The target is Immunity MXAN-0049 protein domain-containing protein.

Target sequence: MNYYFLESQYPRRGFISGGTTFTPELDMNYLAIENPLPEGTTADVELLSTVRNLNVDYFETITGTRHVSDRFKTLLEETKTNTQFIPTTVCYHDGRSVEKTYWTAHQLDRLDVFDYERSEYGRKTVIAASVQQPPRKIVKVVARICLHEERIGEHEFFMLDYINIFKPIISKDFYEVCRKHKLNLNVTEVENVSI

Starting nanobody, numbered sequentially along the chain: EVQLQASGGGLVQAGGSLRLSCAASRSISSAIYMGWYRQAPGKQRELVASITGDGTTDYPDSVKGRFAISRDNAENTVYLQMNSLKPEDTAVYYCNTKYDFLPPFWGQGTQVTVSS

Co-folded model of the target and the binder:
Amino acid sequence: MNYYFLESQYPRRGFISGGTTFTPELDMNYLAIENPLPEGTTADVELLSTVRNLNVDYFETITGTRHVSDRFKTLLEETKTNTQFIPTTVCYHDGRSVEKTYWTAHQLDRLDVFDYERSEYGRKTVIAASVQQPPRKIVKVVARICLHEERIGEHEFFMLDYINIFKPIISKDFYEVCRKHKLNLNVTEVENVSI
Amino acid sequence: EVQLQASGGGLVQAGGSLRLSCAASRSISSAIYMGWYRQAPGKQRELVASITGDGTTDYPDSVKGRFAISRDNAENTVYLQMNSLKPEDTAVYYCNTKYDFLPPFWGQGTQVTVSS
Repeated sequence: MNYYFLESQYPRRGFISGGTTFTPELDMNYLAIENPLPEGTTADVELLSTVRNLNVDYFETITGTRHVSDRFKTLLEETKTNTQFIPTTVCYHDGRSVEKTYWTAHQLDRLDVFDYERSEYGRKTVIAASVQQPPRKIVKVVARICLHEERIGEHEFFMLDYINIFKPIISKDFYEVCRKHKLNLNVTEVENVSI
Repeated sequence: EVQLQASGGGLVQAGGSLRLSCAASRSISSAIYMGWYRQAPGKQRELVASITGDGTTDYPDSVKGRFAISRDNAENTVYLQMNSLKPEDTAVYYCNTKYDFLPPFWGQGTQVTVSS
């Protein structure tokens, strides 16, 4: 299979950050927001005290926000992606700003590419409607993931739709581009993941 | 789904102690993260303690040395021991858990009020 899940690079001593503060304050839980954030939105991330030198190209917070270095953003912008990049200030616990520029990657590409014929999964569960989305059925238990790669087309960075997995997928080809540019990304083959 | 029930809040005088509990409806032994957050009136929610699956803990300076997070995998429970409490610690306290690939799960809050 030609796809990986992109994972956060966790320091040996814990997570990088417990969450992200948005300005203006969001109207709802970030994970429920499937539309673009308002123009002019900014974000602030305070790093855990165990983080002394942030040098990763990708990390996640516990509350579910995803962050990319400026180098990773530049490479993502050369792909077919529908990602809103939110200006983000990242600070160490003592208030110092980090030297790298980071962005909150609000990913809008949710693809209906889970192969229900070849995958092994549990019955779908109805999720209540939100102001942004009608009620929908999602899969919450997956033993084996297969993708309709023909439906993915040229997408190289996307989320699965209708599956309760909150990690982005990155193509193998794009991963190799990132590796050649010396980005250190943590990945797991899609077929090796169960929930 | 994971359901989290936070308890142990209450009214305590400055300098006192409280122990918060967060009971989970499923095993926490495979959780990659558990944490405590607080939200005072008019403020945004802030992290006050975290513990990873391998037992690494972290605290902001405002509570370091006074608060201690721990977990009991057999009881599926996470604790927050709060010592030397100050009026500034008055807030609603929330626990959460994170399992790999899943969204975080949040408990209902428990009120902590520290009087002078």

All structures and binding changes here are computer predictions, not measurements.

Q: What do T56D and P103N do to the starting nanobody?

A: They are predicted to diminish binding sharply. The binder's Thr56, in CDR2, only grazes target Arg12, while Pro103, in CDR3, rests against target Phe166. The mutant has no reliable docked structure, so its contacts cannot explain the drop. The starting design remains the reference, the best so far.

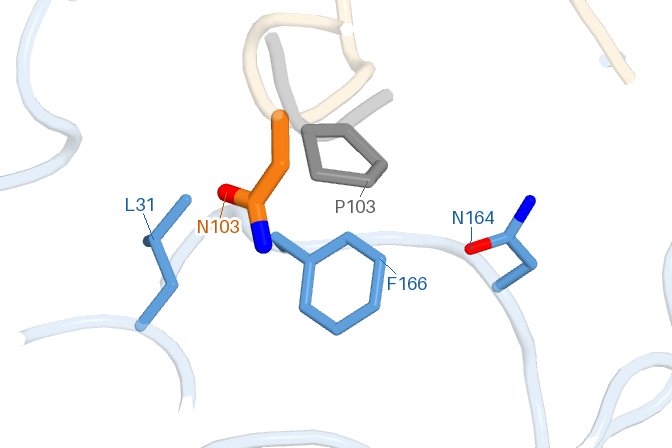
P103N near target Leu31, Asn164 and Phe166, with the old side chain gray, the new one orange and target residues blue. Only one of the repeated predictions is pictured each time, with dashes for its possible hydrogen bonds; a bond that most other predictions lack is treated as absent in the text.

Q: How about D54Q with P103Y?

A: Predicted binding is again greatly diminished. CDR2's Asp54 brushes target Arg12, and glutamine there finds no lasting partner. Tyr103 spreads over target Asn164, Ile165 and Phe166, but the binder's Pro104 leaves target Thr63 and its Lys98 approaches the like-charged target Lys167. The wider contact may come at the cost of CDR3's fit.

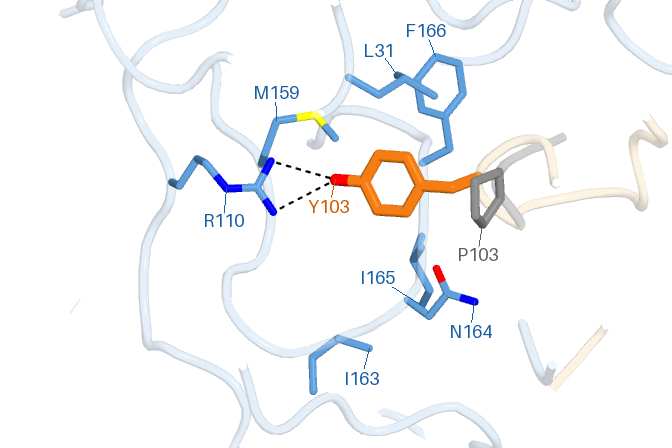
P103Y with target residues including Asn164, Ile165 and Phe166.

Q: What happens with two glycines, T56G and F101G?

A: The pair is predicted to diminish binding. Position 56 has little contact to lose, whereas CDR3's Phe101 nestles among target Phe5, Glu7, Ile165, Lys167 and Val193. Glycine keeps the backbone hydrogen bond to target Phe166 but vacates this pocket. That probably outweighs the binder's new Pro104 contacts with target Ile62 and Gly64.

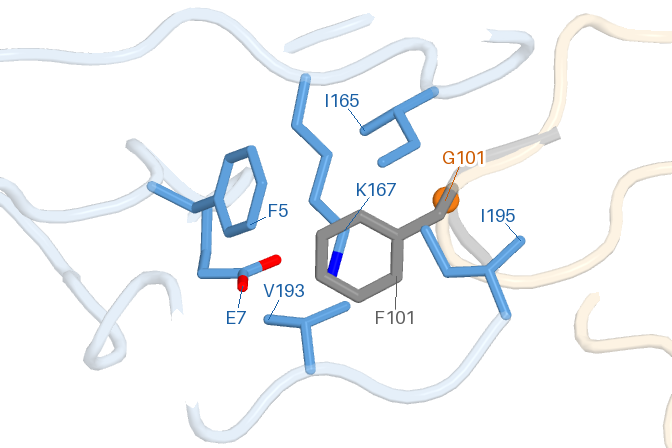
F101G with target Phe5, Glu7, Ile165, Lys167 and Val193.

Q: How do S50T and L102E fare?

A: They are predicted to boost binding, and the mutant becomes the reference. In CDR2, Thr50 skims target Leu48 as serine did, and also brushes target Ile62. In CDR3, Glu102 lies against target Ile195 as leucine did, plausibly using its hydrocarbon stem. Such small contact changes leave the gain unexplained.

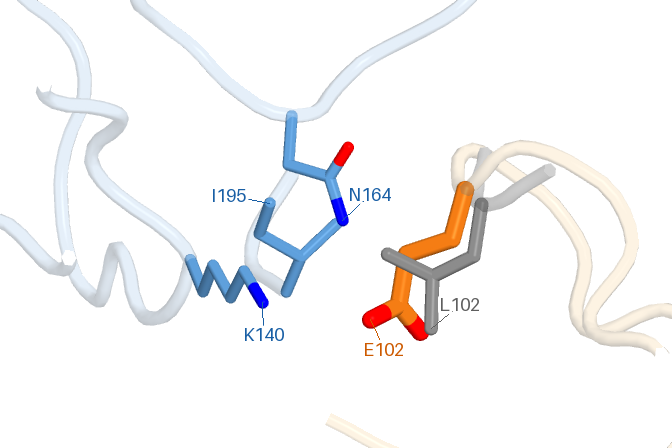
L102E with target Lys140, Asn164 and Ile195.

Q: What follows from Y33S and N96R?

A: Binding is expected to be strongly diminished. In the reference, CDR1's Tyr33 leans on target Ile16 and Ile62, and CDR3's Asn96 just reaches the same Ile62. The mutant's placement is uncertain, but losing a ring and adding a bulky charge could both suit this greasy patch poorly.

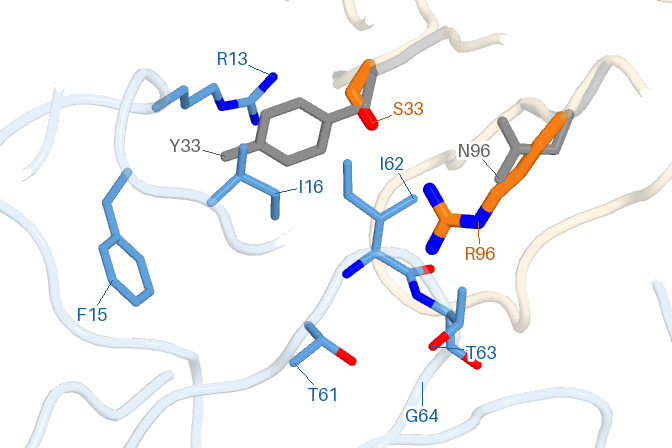
Y33S and N96R laid onto the earlier design's pose, near target Phe15, Ile16 and Ile62.

Q: And D58S together with P103I?

A: These replacements are predicted to diminish binding substantially. CDR2's Asp58 hydrogen-bonds to both the backbone and side chain of target Ser49, while Ser58 here keeps only the contact with target Leu48. Ile103 stays on target Phe166 but trades Asn164 for Leu31. The binder's Tyr37 also loses its hydrogen bond to target Gly18, suggesting a broader shift despite some new packing elsewhere.

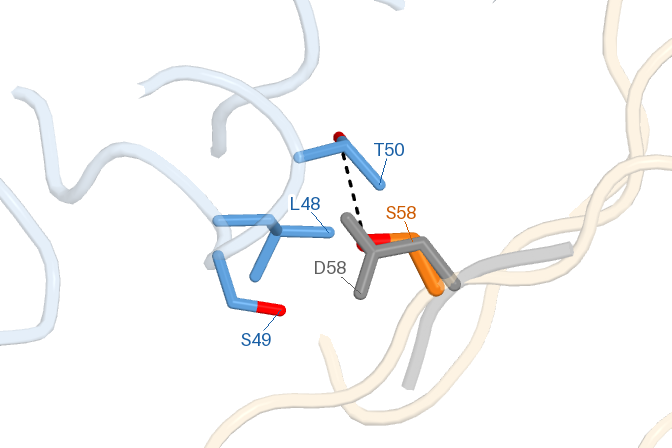
D58S with target Leu48, Ser49 and Thr50.

Q: What is the effect of K98F and F101A?

A: The model predicts greatly diminished binding. Replacing the binder's Lys98 removes a positive charge near target Lys167, which might seem helpful, but alanine is too small to fill the pocket Phe101 occupies. With no dependable structure for the mutant, the lost ring is a suspect only.

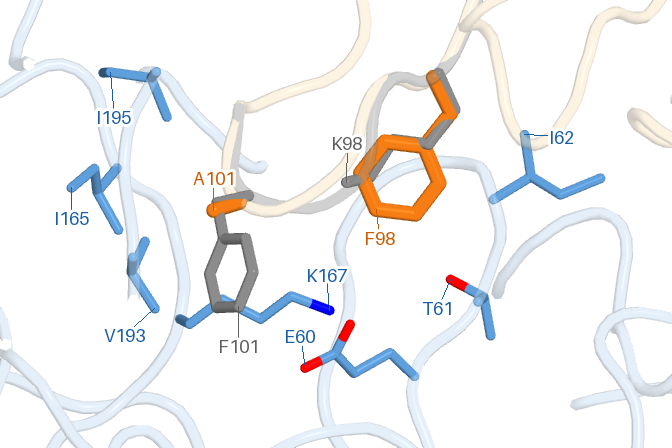
F101A and K98F laid onto the earlier design's pose, near target Ile62, Ile165, Lys167 and Val193.

Q: What about Y33W and F101Y?

A: This mutant is predicted to boost binding and takes over as the reference. The binder's Trp33 covers target Phe15, Gly18, Leu48 and Ile62, a broader footprint than tyrosine's. Tyr101 preserves phenylalanine's pocket contacts and adds a hydrogen bond to target Glu7. Either could account for the gain, which comes even though the binder's Tyr37 and Pro104 slip off target Thr63.

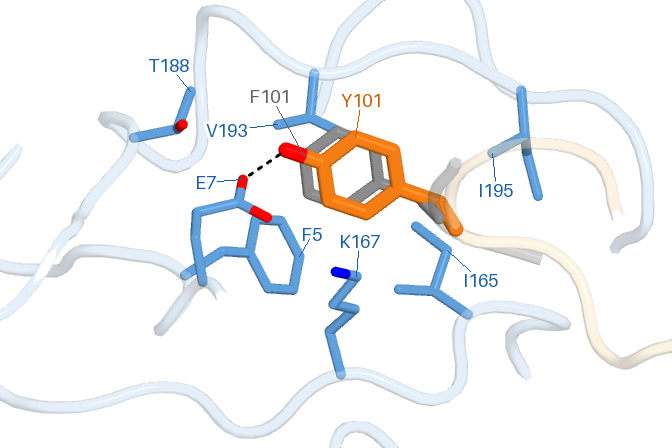
F101Y with target Phe5, Glu7, Ile165, Lys167, Thr188 and Val193.

Q: How does the nanobody respond to D58G and Y101D?

A: Its predicted binding is severely diminished. Gly58 has no side chain to engage target Ser49, and Asp101 would put a short acid near target Glu7 in place of a ring. Both are plausible causes, though the mutant cannot be placed with confidence.

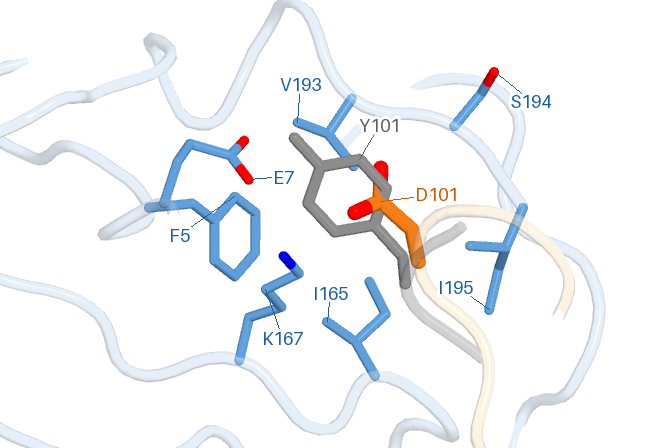
Y101D laid onto the earlier design's pose, near target Phe5, Glu7, Ile165 and Lys167.

Q: What if D58S is paired with T50G?

A: Predicted binding is essentially unchanged, and the reference stays. Gly50 gives up threonine's contact with target Leu48, but this time Ser58 keeps both hydrogen bonds to target Ser49. Position 58 apparently can do without a charge, which hints that the earlier drop with D58S owed more to P103I, although the backgrounds differ.

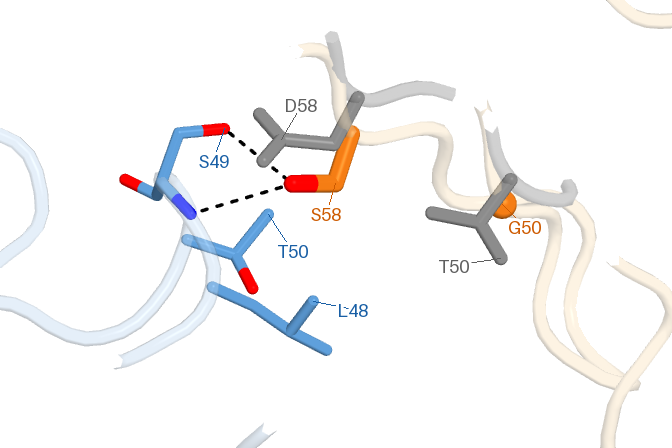
D58S and T50G with target Leu48, Ser49 and Thr50.

Q: Where do W33F and P104A lead?

A: They are predicted to diminish binding steeply. The binder's Phe33 holds target Phe15 and Ile62 but misses Gly18 and Leu48. In CDR3, Pro104 sits against target Leu31, whereas alanine merely skims target Ile62. Both replacements shrink nonpolar contact, and either could be responsible.

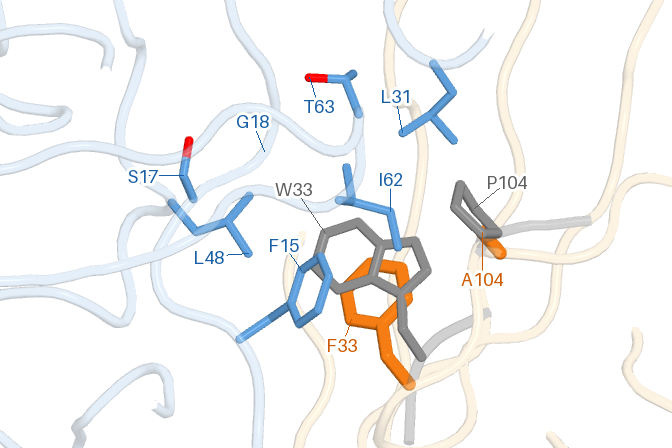
W33F and P104A with target Phe15, Gly18, Leu31, Leu48 and Ile62.

Q: What comes of D54H and E102D?

A: Binding is computed to be much diminished. The binder's His54 still lies against target Arg13 but lacks aspartate's complementary charge. Asp102, one carbon shorter than glutamate, loses target Ile195 and only grazes target Asn164 and Phe166. Since leucine and glutamate both reach Ile195, length may matter at 102.

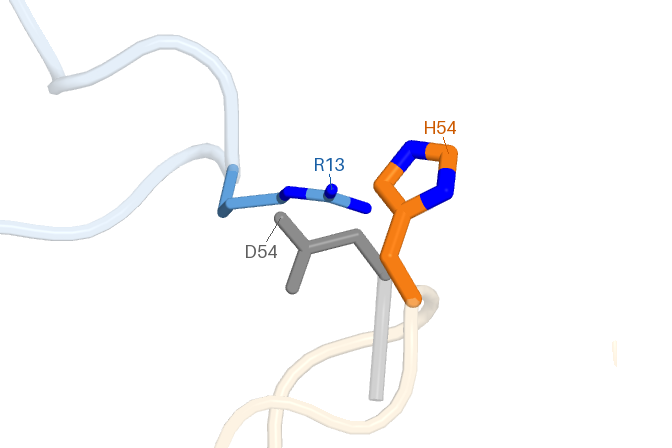
D54H with target Arg13.

Q: How do N96D and Y101N perform?

A: A large loss of binding is predicted, and no trustworthy complex emerges. Asp96 would bring a charge beside nonpolar target Ile62. Asn101 can form hydrogen bonds, but probably lacks tyrosine's reach to target Glu7 and its bulk for the pocket.

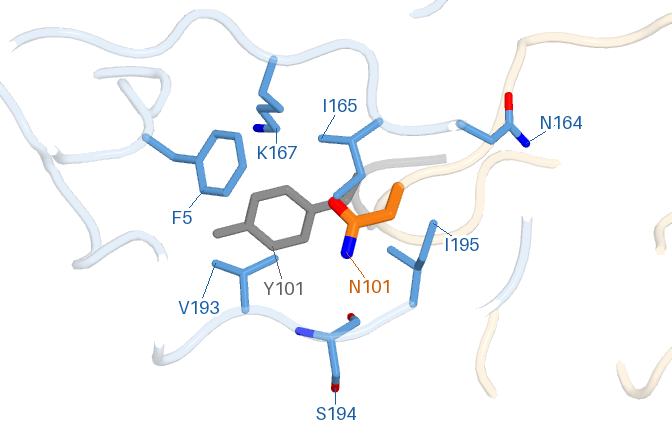
Y101N laid onto the earlier design's pose, near target Phe5, Ile165, Lys167 and Val193.

Q: What does I32V do alongside P103N?

A: Together they are expected to diminish binding heavily. CDR1's Val32 keeps isoleucine's contact with target Phe15, while Asn103 stays on target Phe166 and swaps Asn164 for Leu31. The binder's Asp58 gains hydrogen bonds to target Thr50, but its Trp33 loses target Gly18 and Leu48, and its Tyr37 loses the bond to Gly18. Proline's rigidity may help seat the whole interface.

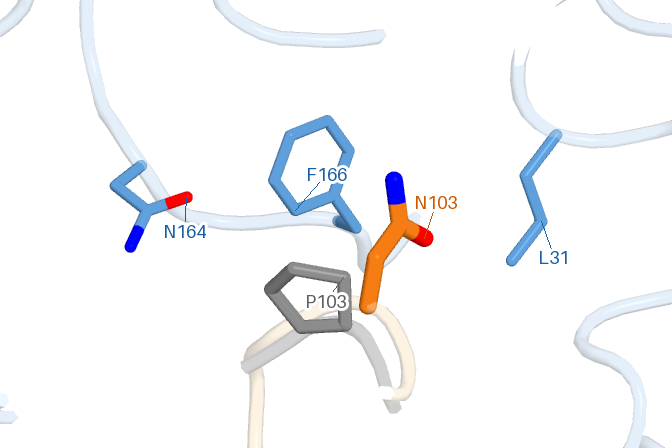
P103N with target Leu31, Asn164 and Phe166.

Q: What about W33Y combined with Y101N?

A: Predicted binding diminishes drastically, and the mutant's position on the target is unresolved. Tyrosine at binder position 33 served in earlier references, so suspicion falls mainly on Asn101, though tryptophan's wider coverage may be missed too.

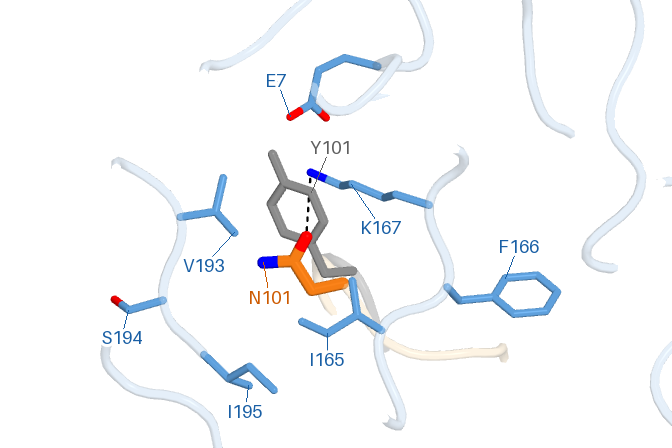
Y101N with target Glu7, Ile165, Phe166, Lys167 and Val193.

Q: What do T50S and D100G bring?

A: They are predicted to boost binding, making this mutant the reference. Ser50 restores the starting residue and only brushes target Leu48. CDR3's Asp100 sits near the like-charged target Glu7, while glycine makes no stable contact. Relieving that repulsion may explain the gain, despite the binder's Lys98 leaving target Phe15 and Ile62 and its Tyr101 leaving target Phe5.

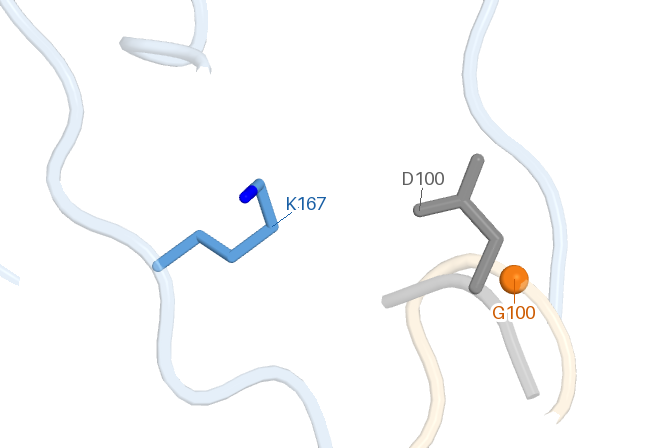
D100G with target Lys167.

That mutant is the best overall. It carries Y33W, D100G, F101Y and L102E, has a confidently modelled interface, and is predicted to bind far better than the starting nanobody.

Final sequence: EVQLQASGGGLVQAGGSLRLSCAASRSISSAIWMGWYRQAPGKQRELVASITGDGTTDYPDSVKGRFAISRDNAENTVYLQMNSLKPEDTAVYYCNTKYGYEPPFWGQGTQVTVSS

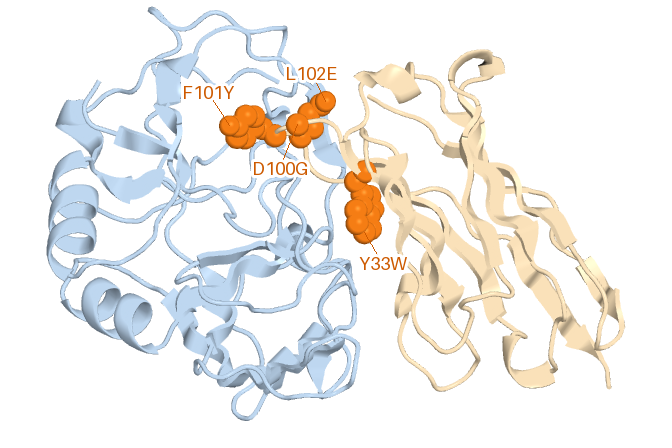
The final complex, with the target pale blue, the binder pale orange and side chains that differ from the start as orange spheres.

Because every mutant pairs two replacements, individual preferences are inferences. For this target, the predictions favor two large aromatic anchors on the binder. Tryptophan at 33 spans target Phe15, Gly18, Leu48 and Ile62. Tyrosine at 101 packs against target Lys167 and Val193 and hydrogen-bonds to target Glu7 and Thr188.

Around these anchors, they favor glycine at 100, a side chain at 102 long enough to reach target Ile195, and proline at 103 against target Asn164 and Phe166. In CDR2, aspartate at 54 pairs with target Arg13, and aspartate or serine at 58 can hydrogen-bond to target Ser49, while position 50 seems tolerant of small residues. Framework residues add support, including Tyr37 on the backbone of target Gly18 and Trp106 on target Thr63.

The predictions argue most consistently against small side chains at 101 and against replacing Pro103. More tentatively, they disfavor a smaller residue at 33, a charge at 96, the loss of Pro104, and an acid beside target Glu7.